# Reading a Protein Interface, One Mutation at a Time

The surface covered here is a mixed one: strands offer a greasy patch edged with charged residues, and neighbouring helices and loops add small, polar and charged side chains. It belongs to a DUF1795 domain-containing protein from Pseudomonadota, and the binder is a 91-residue minibinder. Every structure and every binding effect described below was computed, not measured in a laboratory.

Target sequence: MMKLLRVLCLTLLFSAPVMAQETAGKAPAAAPEATEEAQIDTPKYSPDYCQFTAQFPEKPYITHKCEGDTADTCFNLISYTKVFDLSTTITVEIICNPSTPAMYKEFTPETMESTVRAMTKDTVIEAYEIKSRQEEGYRQSGLLGRGRKGLEDTIYIAQLWIADHSIMSVEAQLIGEQSAQSDQAFAEILRNIGFTKDLEETGAIDSSAKPETTTESEETK

Starting binder: MTKEELRDLRFAYRLFAPGGNSRLTEEDKKEEDEIVYGSEEDEDESLEEKMLKIYAFLKRHLKDDSIADSFREYLIEKYGDRVEEAIEEYE

The two are predicted to dock like this:
Amino acid sequence: MMKLLRVLCLTLLFSAPVMAQETAGKAPAAAPEATEEAQIDTPKYSPDYCQFTAQFPEKPYITHKCEGDTADTCFNLISYTKVFDLSTTITVEIICNPSTPAMYKEFTPETMESTVRAMTKDTVIEAYEIKSRQEEGYRQSGLLGRGRKGLEDTIYIAQLWIADHSIMSVEAQLIGEQSAQSDQAFAEILRNIGFTKDLEETGAIDSSAKPETTTESEETK
Amino acid sequence: MTKEELRDLRFAYRLFAPGGNSRLTEEDKKEEDEIVYGSEEDEDESLEEKMLKIYAFLKRHLKDDSIADSFREYLIEKYGDRVEEAIEEYE
Repeated sequence: MMKLLRVLCLTLLFSAPVMAQETAGKAPAAAPEATEEAQIDTPKYSPDYCQFTAQFPEKPYITHKCEGDTADTCFNLISYTKVFDLSTTITVEIICNPSTPAMYKEFTPETMESTVRAMTKDTVIEAYEIKSRQEEGYRQSGLLGRGRKGLEDTIYIAQLWIADHSIMSVEAQLIGEQSAQSDQAFAEILRNIGFTKDLEETGAIDSSAKPETTTESEETK
Repeated sequence: MTKEELRDLRFAYRLFAPGGNSRLTEEDKKEEDEIVYGSEEDEDESLEEKMLKIYAFLKRHLKDDSIADSFREYLIEKYGDRVEEAIEEYE
């Protein structure tokens, strides 16, 4: 579900002059082309076009996908997975795409909430709350829900972030048995995702740091 | 409080707390962790007491009361009488 909605969000980003897009109802969906998953070199993800940053506890993975024949249909999927004692899994998926000031104005809180709800329609069994907020320079909407993965209950969070030249979606799940440790790890990941300027001001990320593996791969454990 | 109530409260809090972290310092984040994610051994703490601690944290650390107010409204809608009087007394 989220993948379909991410595709729709990408399409919406291209929609300013919409007259040339009449083919949507005709073609069966071409499968998005995807490259192999690769691990990025740092735990921080914030490409130059993205006004948002995600700081992970460990280096995440990136998959490049294109839905059509033009570069305008391409996006990067950032994936992070953490497993606790075989009983609990955290997954986080992020897409950040370029956007426009016109799109920022168009995505009112109401539109953001509708989009977040549509993102989760087939995954969430029960939505507990959908909230939006407007901050200086960006809007964010989030959905907290309950889902099911196989026989396991999940806690599901979806977020949509928009600013004047980028839009980001976040899908995060806690799958299986919860504990204070796994809840805290989940929260830690989420609170280090946000507007880059805010994270820099609080010291959550370092705008000049070298988070690379200059130290050693041998430190282990 | 029950383990289910605590779990639900912790995750609901994350939806209302800004991406967790808009203007929180590292010290504020440590305070948040202790209040929200403190030991499960705090079972002597009632649900209402923990909700008030979280609400008070939001009021202290966010300049815009809209997030704290949204969290308050959620708590009242979900838990009703159990929390409404306690929150009103704090205010």

Mutations always refer to the binder. At the start, its first helix placed F11 and L15 over the strand patch, which includes target L143, L144 and I155. Its second helix faced target Q184, A187 and R191, and Y74 on the fourth helix touched target E129. Each step mutated the incumbent, the best design so far, which was replaced only by a better-ranked variant.

## 1. R7K/G19Q/L24N

Step 1 made these three mutations, and predicted binding was weaker than the incumbent's. On the first helix, R7 had hydrogen-bonded to target Q178. Loop residues G19 and L24 had made only slight contacts, L24 with target T202. The model could not place the variant reliably, so its new contacts are unknown. Lysine keeps arginine's charge but has fewer hydrogen-bonding groups, which may have mattered. The incumbent stayed.

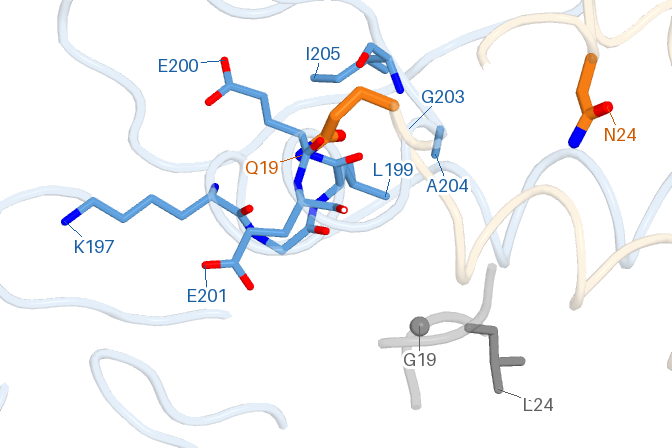
G19Q and L24N laid onto the earlier pose, with old side chains gray, new ones orange and target residues such as L199, E201 and A204 blue. Dashes in these pictures mark polar contacts in a single prediction; the text follows the consensus of the predictions, so the two can differ.

## 2. F16L/Y37M/E40F

With this trio, the modelled interface deteriorated. F16 had rested on target K131, and Y37, on the second helix, on target Q184 and A187; loop residue E40 had only grazed target A180. No reliable placement emerged for the variant. Two mutations removed aromatic rings from working contacts, a plausible but unproven cause. The incumbent was kept.

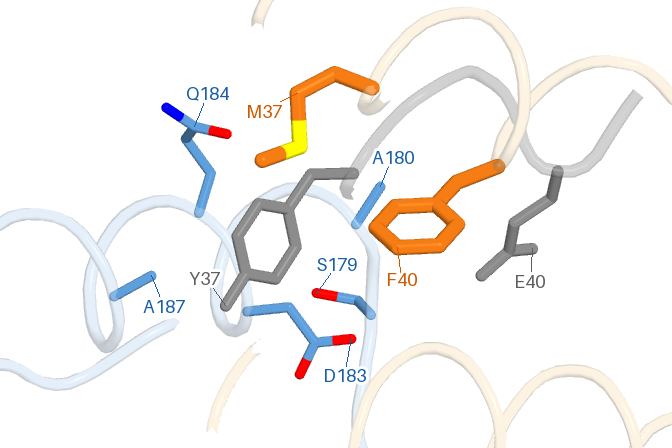
Y37M and E40F near target A180, D183, Q184 and A187.

## 3. R7Q/K29R/I76V

Predicted binding weakened again when these mutations were made together. R7 had its hydrogen bond to target Q178, and K29, on the second helix, had one to target N192. I76, on the fourth helix, had no steady target contact. The variant's pose was uncertain, so the fate of both bonds is unknown. Glutamine is shorter than arginine and uncharged, perhaps a handicap at position 7. The incumbent was unchanged.

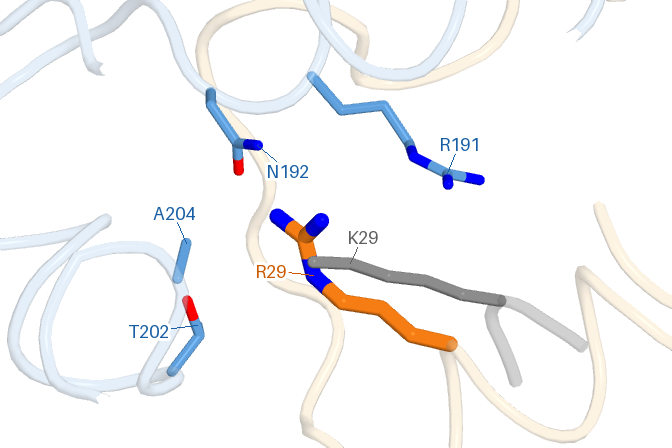
K29R near target R191, N192, T202 and A204.

## 4. N21L/K29Q/Y37S

This combination was also predicted to bind more weakly than the incumbent. Loop residue N21 had sat against target L199, K29 had hydrogen-bonded to target N192, and Y37 had covered target Q184 and A187. The new arrangement could not be modelled with confidence. Serine is much smaller than tyrosine and probably could not fill its place. The design was set aside.

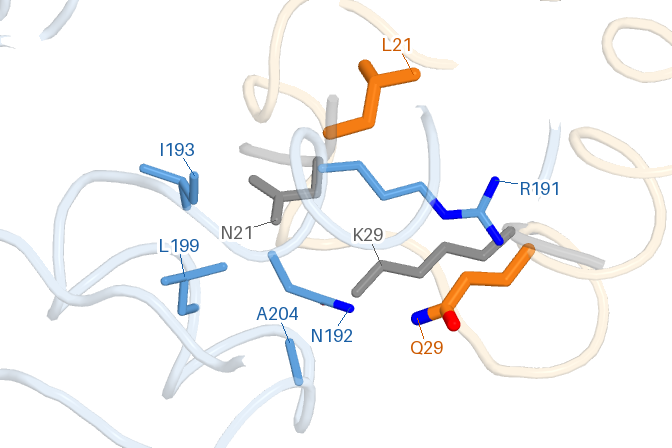
N21L and K29Q laid onto the earlier pose, near target N192, L199 and A204.

## 5. L15Y/N21Y/D33E

The modelled interface deteriorated with these three changes. L15, in the first helix, had lain across target E129, G142, L143 and L144. D33, in the second, had paired with target R191 and hydrogen-bonded to target Q184, though it also sat near the like-charged E188. N21 had touched target L199. The model settled on no dependable pose. Tyrosine brings a polar hydroxyl to a largely greasy patch, one possible drawback. The incumbent remained.

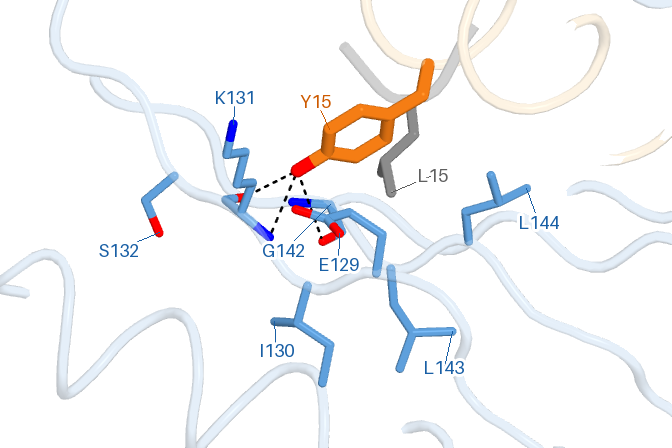
L15Y near target E129, K131, G142, L143 and L144.

## 6. R7N/E26N/Y74H

Together, these mutations gave weaker predicted binding. R7 had held target Q178, Y74 had lain against target E129, and E26, on the second helix, had only skimmed target G203 and A204. Again the variant's placement was too uncertain to read. Asparagine is shorter than arginine and lacks its charge, so it may not have replaced R7's contact. The incumbent stayed in place.

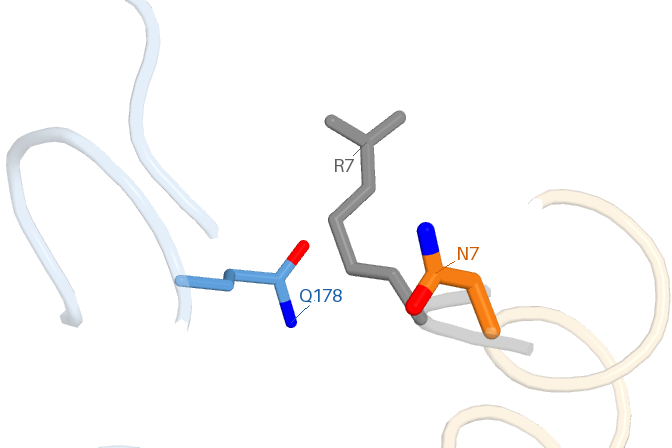
R7N beside target Q178.

## 7. R14A/L15F/A17L

Here predicted binding became far stronger, and the variant became the new incumbent. R14, on the first helix, had touched target A187, L190 and R191, the last carrying the same charge; A14 kept only A187. F15 held all of L15's contacts and added target K131 and I157. L17, in the loop, gained a slight contact with target R191.

The pose also shifted. R10 formed a salt bridge with target D183, while R23 lost its own with D198 and F11 left L144. Less charge repulsion and a larger greasy side chain could both have helped, but the step does not separate them.

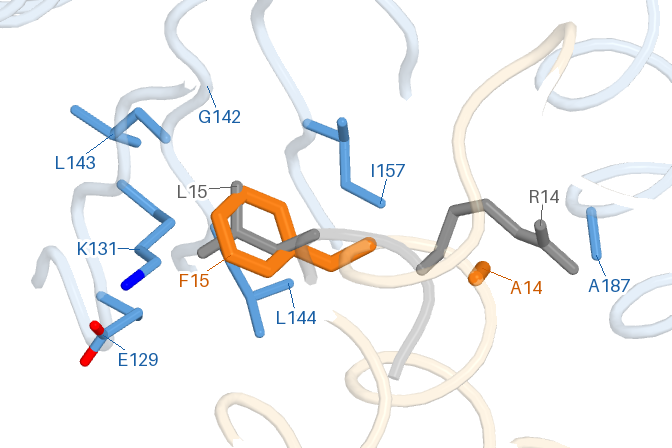
R14A and L15F near target A187, E129, K131, L143, L144 and I157.

## 8. Y13L/F15M/R23F

These changes to the new incumbent made predicted binding far weaker. M15 kept target G142 and I157, and gained Q159 and a backbone hydrogen bond to Q140, but it lost E129, K131, L143 and L144. Y13's slight contact with target R191 vanished, while position 23 still touched T202. The pose moved, and R10 left A180. Losing the aromatic ring at position 15 is a reasonable suspect. The incumbent was retained.

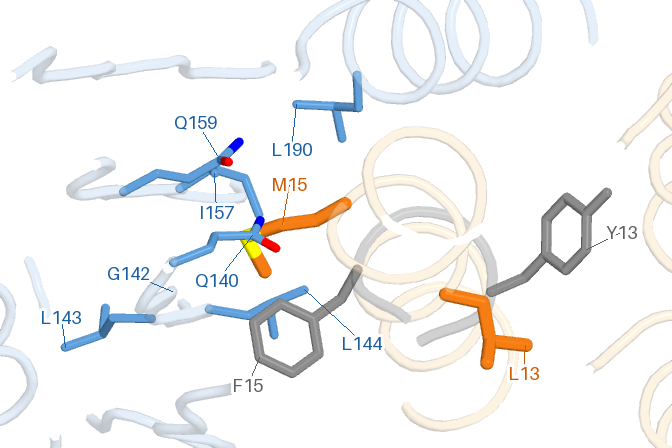
Y13L and F15M near target Q140, G142, L143, L144, I157 and L190.

## 9. P18D/G19L/G20R

Rebuilding this loop left the modelled interface worse than the incumbent's. P18 had rested on target R133 and W161; D18 instead touched L190 and made a backbone hydrogen bond to R133. L19 settled against R133, which R20 only brushed. Elsewhere K29 gained a salt bridge with target E188, but F15 lost I157. Bulky side chains in place of two glycines may have fitted the loop poorly, despite the added contacts. The incumbent held.

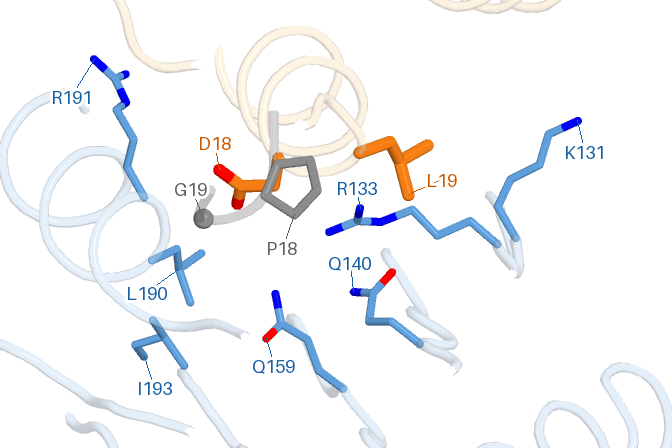
P18D and G19L near target R133, Q140, L190 and I193.

## 10. R7Q/R10E/F15V

Predicted binding was far weaker with this set. In the incumbent, R7 touched target I155 and hydrogen-bonded to Q178, R10 paired with D183, and F15 spanned the strand patch from E129 to I157. No trustworthy pose was found for the variant. Glutamate at position 10 would put a negative charge where target D183 is already negative, a likely contributor. None of the changes was carried forward.

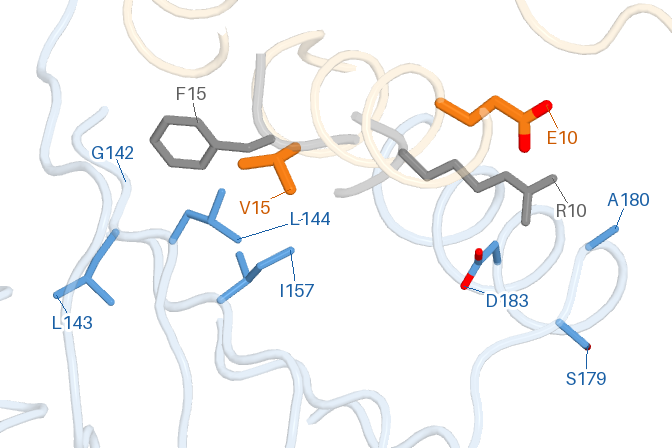
R10E and F15V near target A180, D183, L143, L144 and I157.

## 11. F15L/S22P/Y74W

This trio caused a large deterioration in the modelled interface. L15 kept target E129, G142, L143 and L144 but lost K131 and I157. In the loop, P22 reached target D198, where S22 had only skimmed R191 and T202; W74 still lay on E129. Y37 gained A187 as A14 lost it. Leucine's smaller, non-aromatic side chain may explain part of the drop. The incumbent survived.

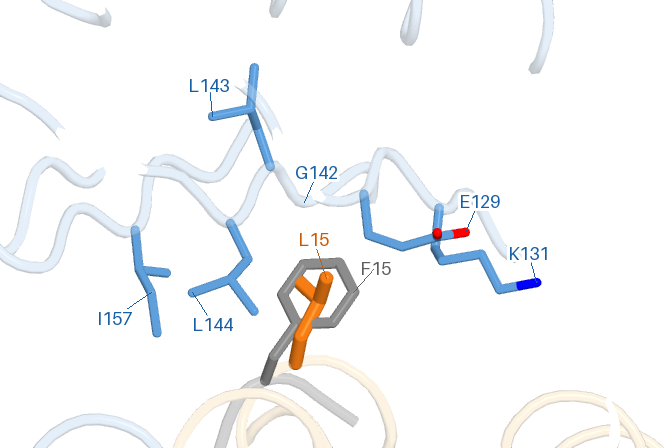
F15L near target E129, K131, L143, L144 and I157.

## 12. F11L/N21D/Y37Q

The result was weaker predicted binding than the incumbent's. L11 kept target I155 and F186 but lost L174. Q37 only grazed target Q184 and E188, where Y37 had lain firmly on D183 and Q184, and position 21 stayed marginal. R7 newly touched D183, but R10 lost both its salt bridge there and its contact with A180. That lost charge pairing is one plausible cost. The incumbent stood.

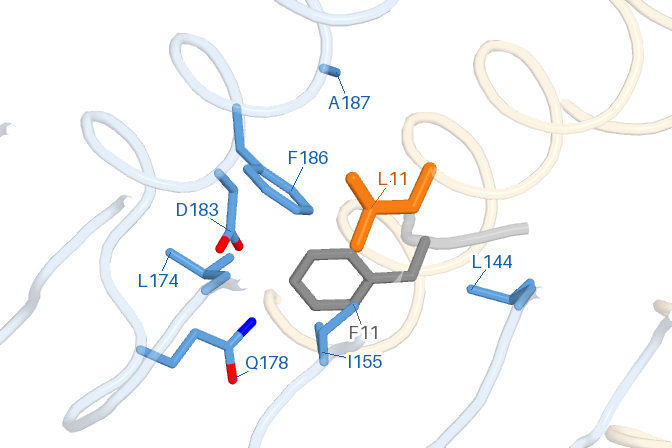
F11L near target I155, L174, D183 and F186.

## 13. F15W/N21D/D33E

Predicted binding fell far below the incumbent's. W15 still covered target K131, G142, L143 and L144, but not E129 or I157. Meanwhile D21 formed a salt bridge with target R133, and E33 lay against Q184, so the other two positions gained contact. Tryptophan is larger than phenylalanine and may simply have been too big for this spot. The design was not adopted.

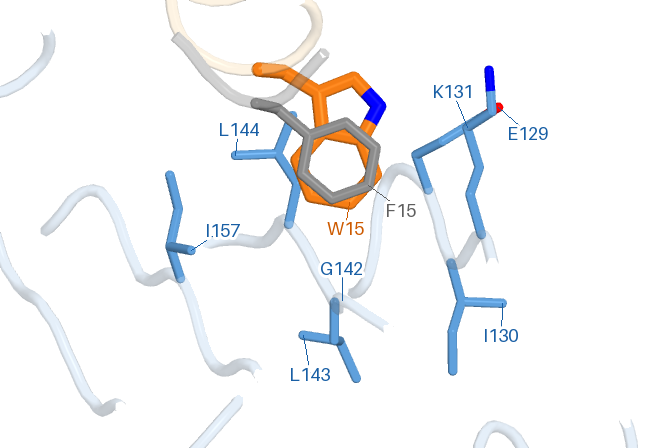
F15W near target E129, K131, G142, L143, L144 and I157.

## 14. F11N/F15L/S22P

This variant's modelled interface was far worse. F11 had covered target I155, L174 and F186, F15 the neighbouring strand patch, and S22 had barely met R191 and T202. The pose was unreliable, so no replacement contacts can be described. F15L and S22P had also appeared together in step 11, so the drop cannot be pinned on F11N. The incumbent continued.

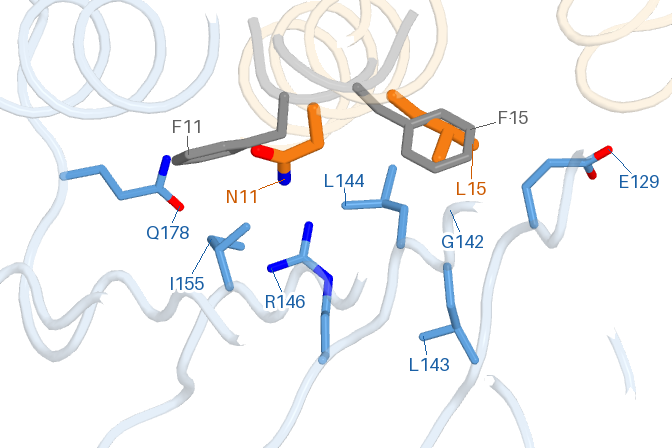
F11N and F15L near target I155, Q178, L143 and L144.

## 15. F11S/Y74F/E77K

Predicted binding was stronger, and this design became the incumbent. S11 kept only target I155, giving up L174 and F186, though R7 picked up L174. On the fourth helix, F74 held E129 and added Y128 and L144. E77 had sat near the like-charged target E129; K77 formed a salt bridge with it. Turning that repulsion into attraction probably helped, but the three mutations were not tested apart.

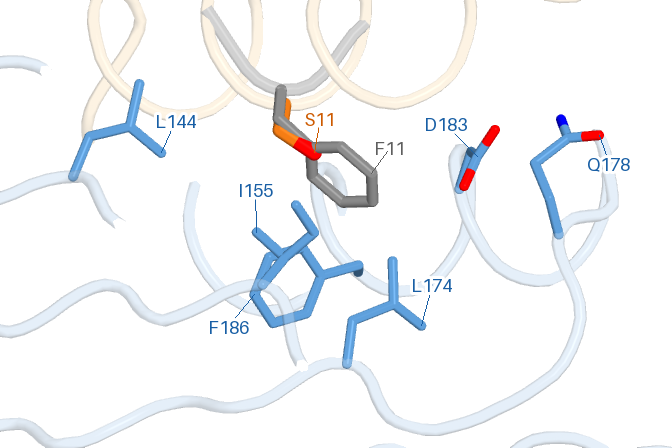
F11S near target I155, L174, D183 and F186.

## 16. Y13V/G20V/K50M

The modelled interface became much worse with these mutations. Y13 and G20 lost slight contacts, both having touched target R191, and K50, on the third helix, had no steady contact before or after. F74 left Y128, yet P18 gained a backbone hydrogen bond to R133, and G19 one between its backbone and that of I193. These contacts do not explain so large a drop. The incumbent was kept.

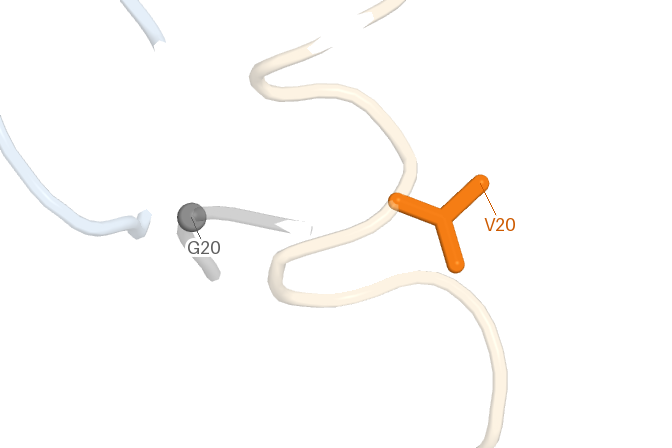
G20V, with the old binder laid onto the new pose and no target residue close enough to be drawn.

## 17. P18V/Y37F/F74I

Predicted binding was weaker than the incumbent's. V18 settled on target W161, and F37 kept D183 and Q184 while adding A187. I74, however, held only E129, losing Y128 and L144. Isoleucine's smaller, non-aromatic side chain may have cost more than the other positions gained. The incumbent remained.

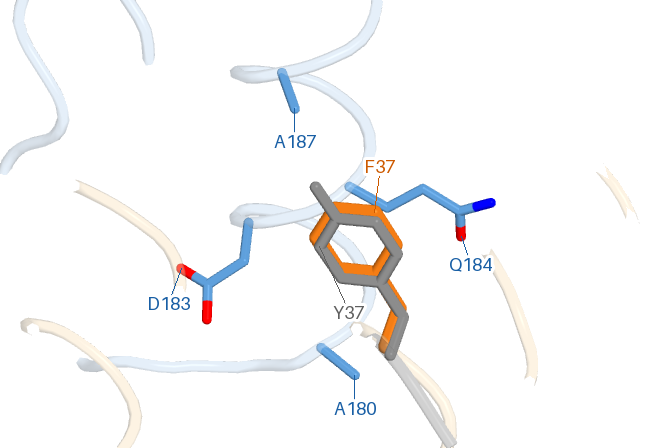
Y37F near target A180, D183, Q184 and A187.

## 18. S11F/A14R/E32F

This set made predicted binding far weaker. S11 had touched target I155, A14 had touched A187, and E32, on the second helix, had formed a salt bridge with R191. The variant could not be placed confidently. Adding an arginine near R191 while removing a glutamate that paired with it plausibly hurt through charge. The incumbent was left unchanged.

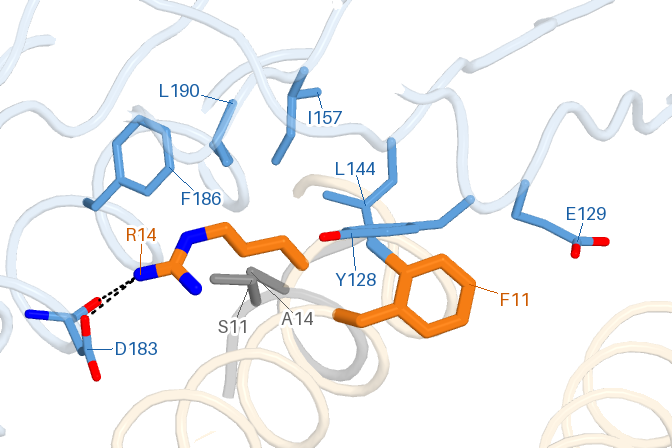
S11F and A14R near target L144, I157, D183, F186 and L190.

## The best design

The design from step 15 finished as the overall best, with predicted binding far stronger than the starting binder's. It carries F11S/R14A/L15F/A17L/Y74F/E77K.

Final binder: MTKEELRDLRSAYAFFLPGGNSRLTEEDKKEEDEIVYGSEEDEDESLEEKMLKIYAFLKRHLKDDSIADSFREFLIKKYGDRVEEAIEEYE

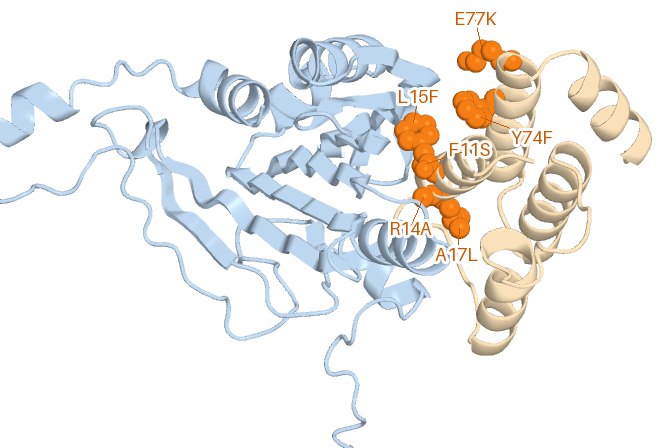
The whole final complex, with the target pale blue, the binder pale orange and the side chains that differ from the start shown as orange spheres.

## What this target wants from a binder

The predictions favor phenylalanine at position 15, spread over target L143, L144 and I157 and the neighbouring E129 and K131. Leucine, methionine, valine and tryptophan all appeared in far weaker designs, though never alone. Position 74 also seems to suit phenylalanine, and position 37 tyrosine: every replacement of Y37 came in a weaker set.

Charge should be matched to the target. Arginines at 7 and 10 form salt bridges with target D183 in the final model, and R7 also hydrogen-bonds to the backbone of G176 and E177. K77 pairs with E129, and E32 with R191. E4 and D8 pair with R146, but neither was tested. Acidic side chains facing D183 or E129, and basic ones facing R191, are best avoided.

Small residues at 11 and 14 belong to the best design, although the value of S11 was never isolated. In the loop, bulkier replacements for G19 and G20 appeared only in weaker designs, and S22P only in far weaker ones. Extra contacts there did not guarantee stronger predicted binding. Because mutations were tested in groups, these are leanings to check one at a time, not settled rules.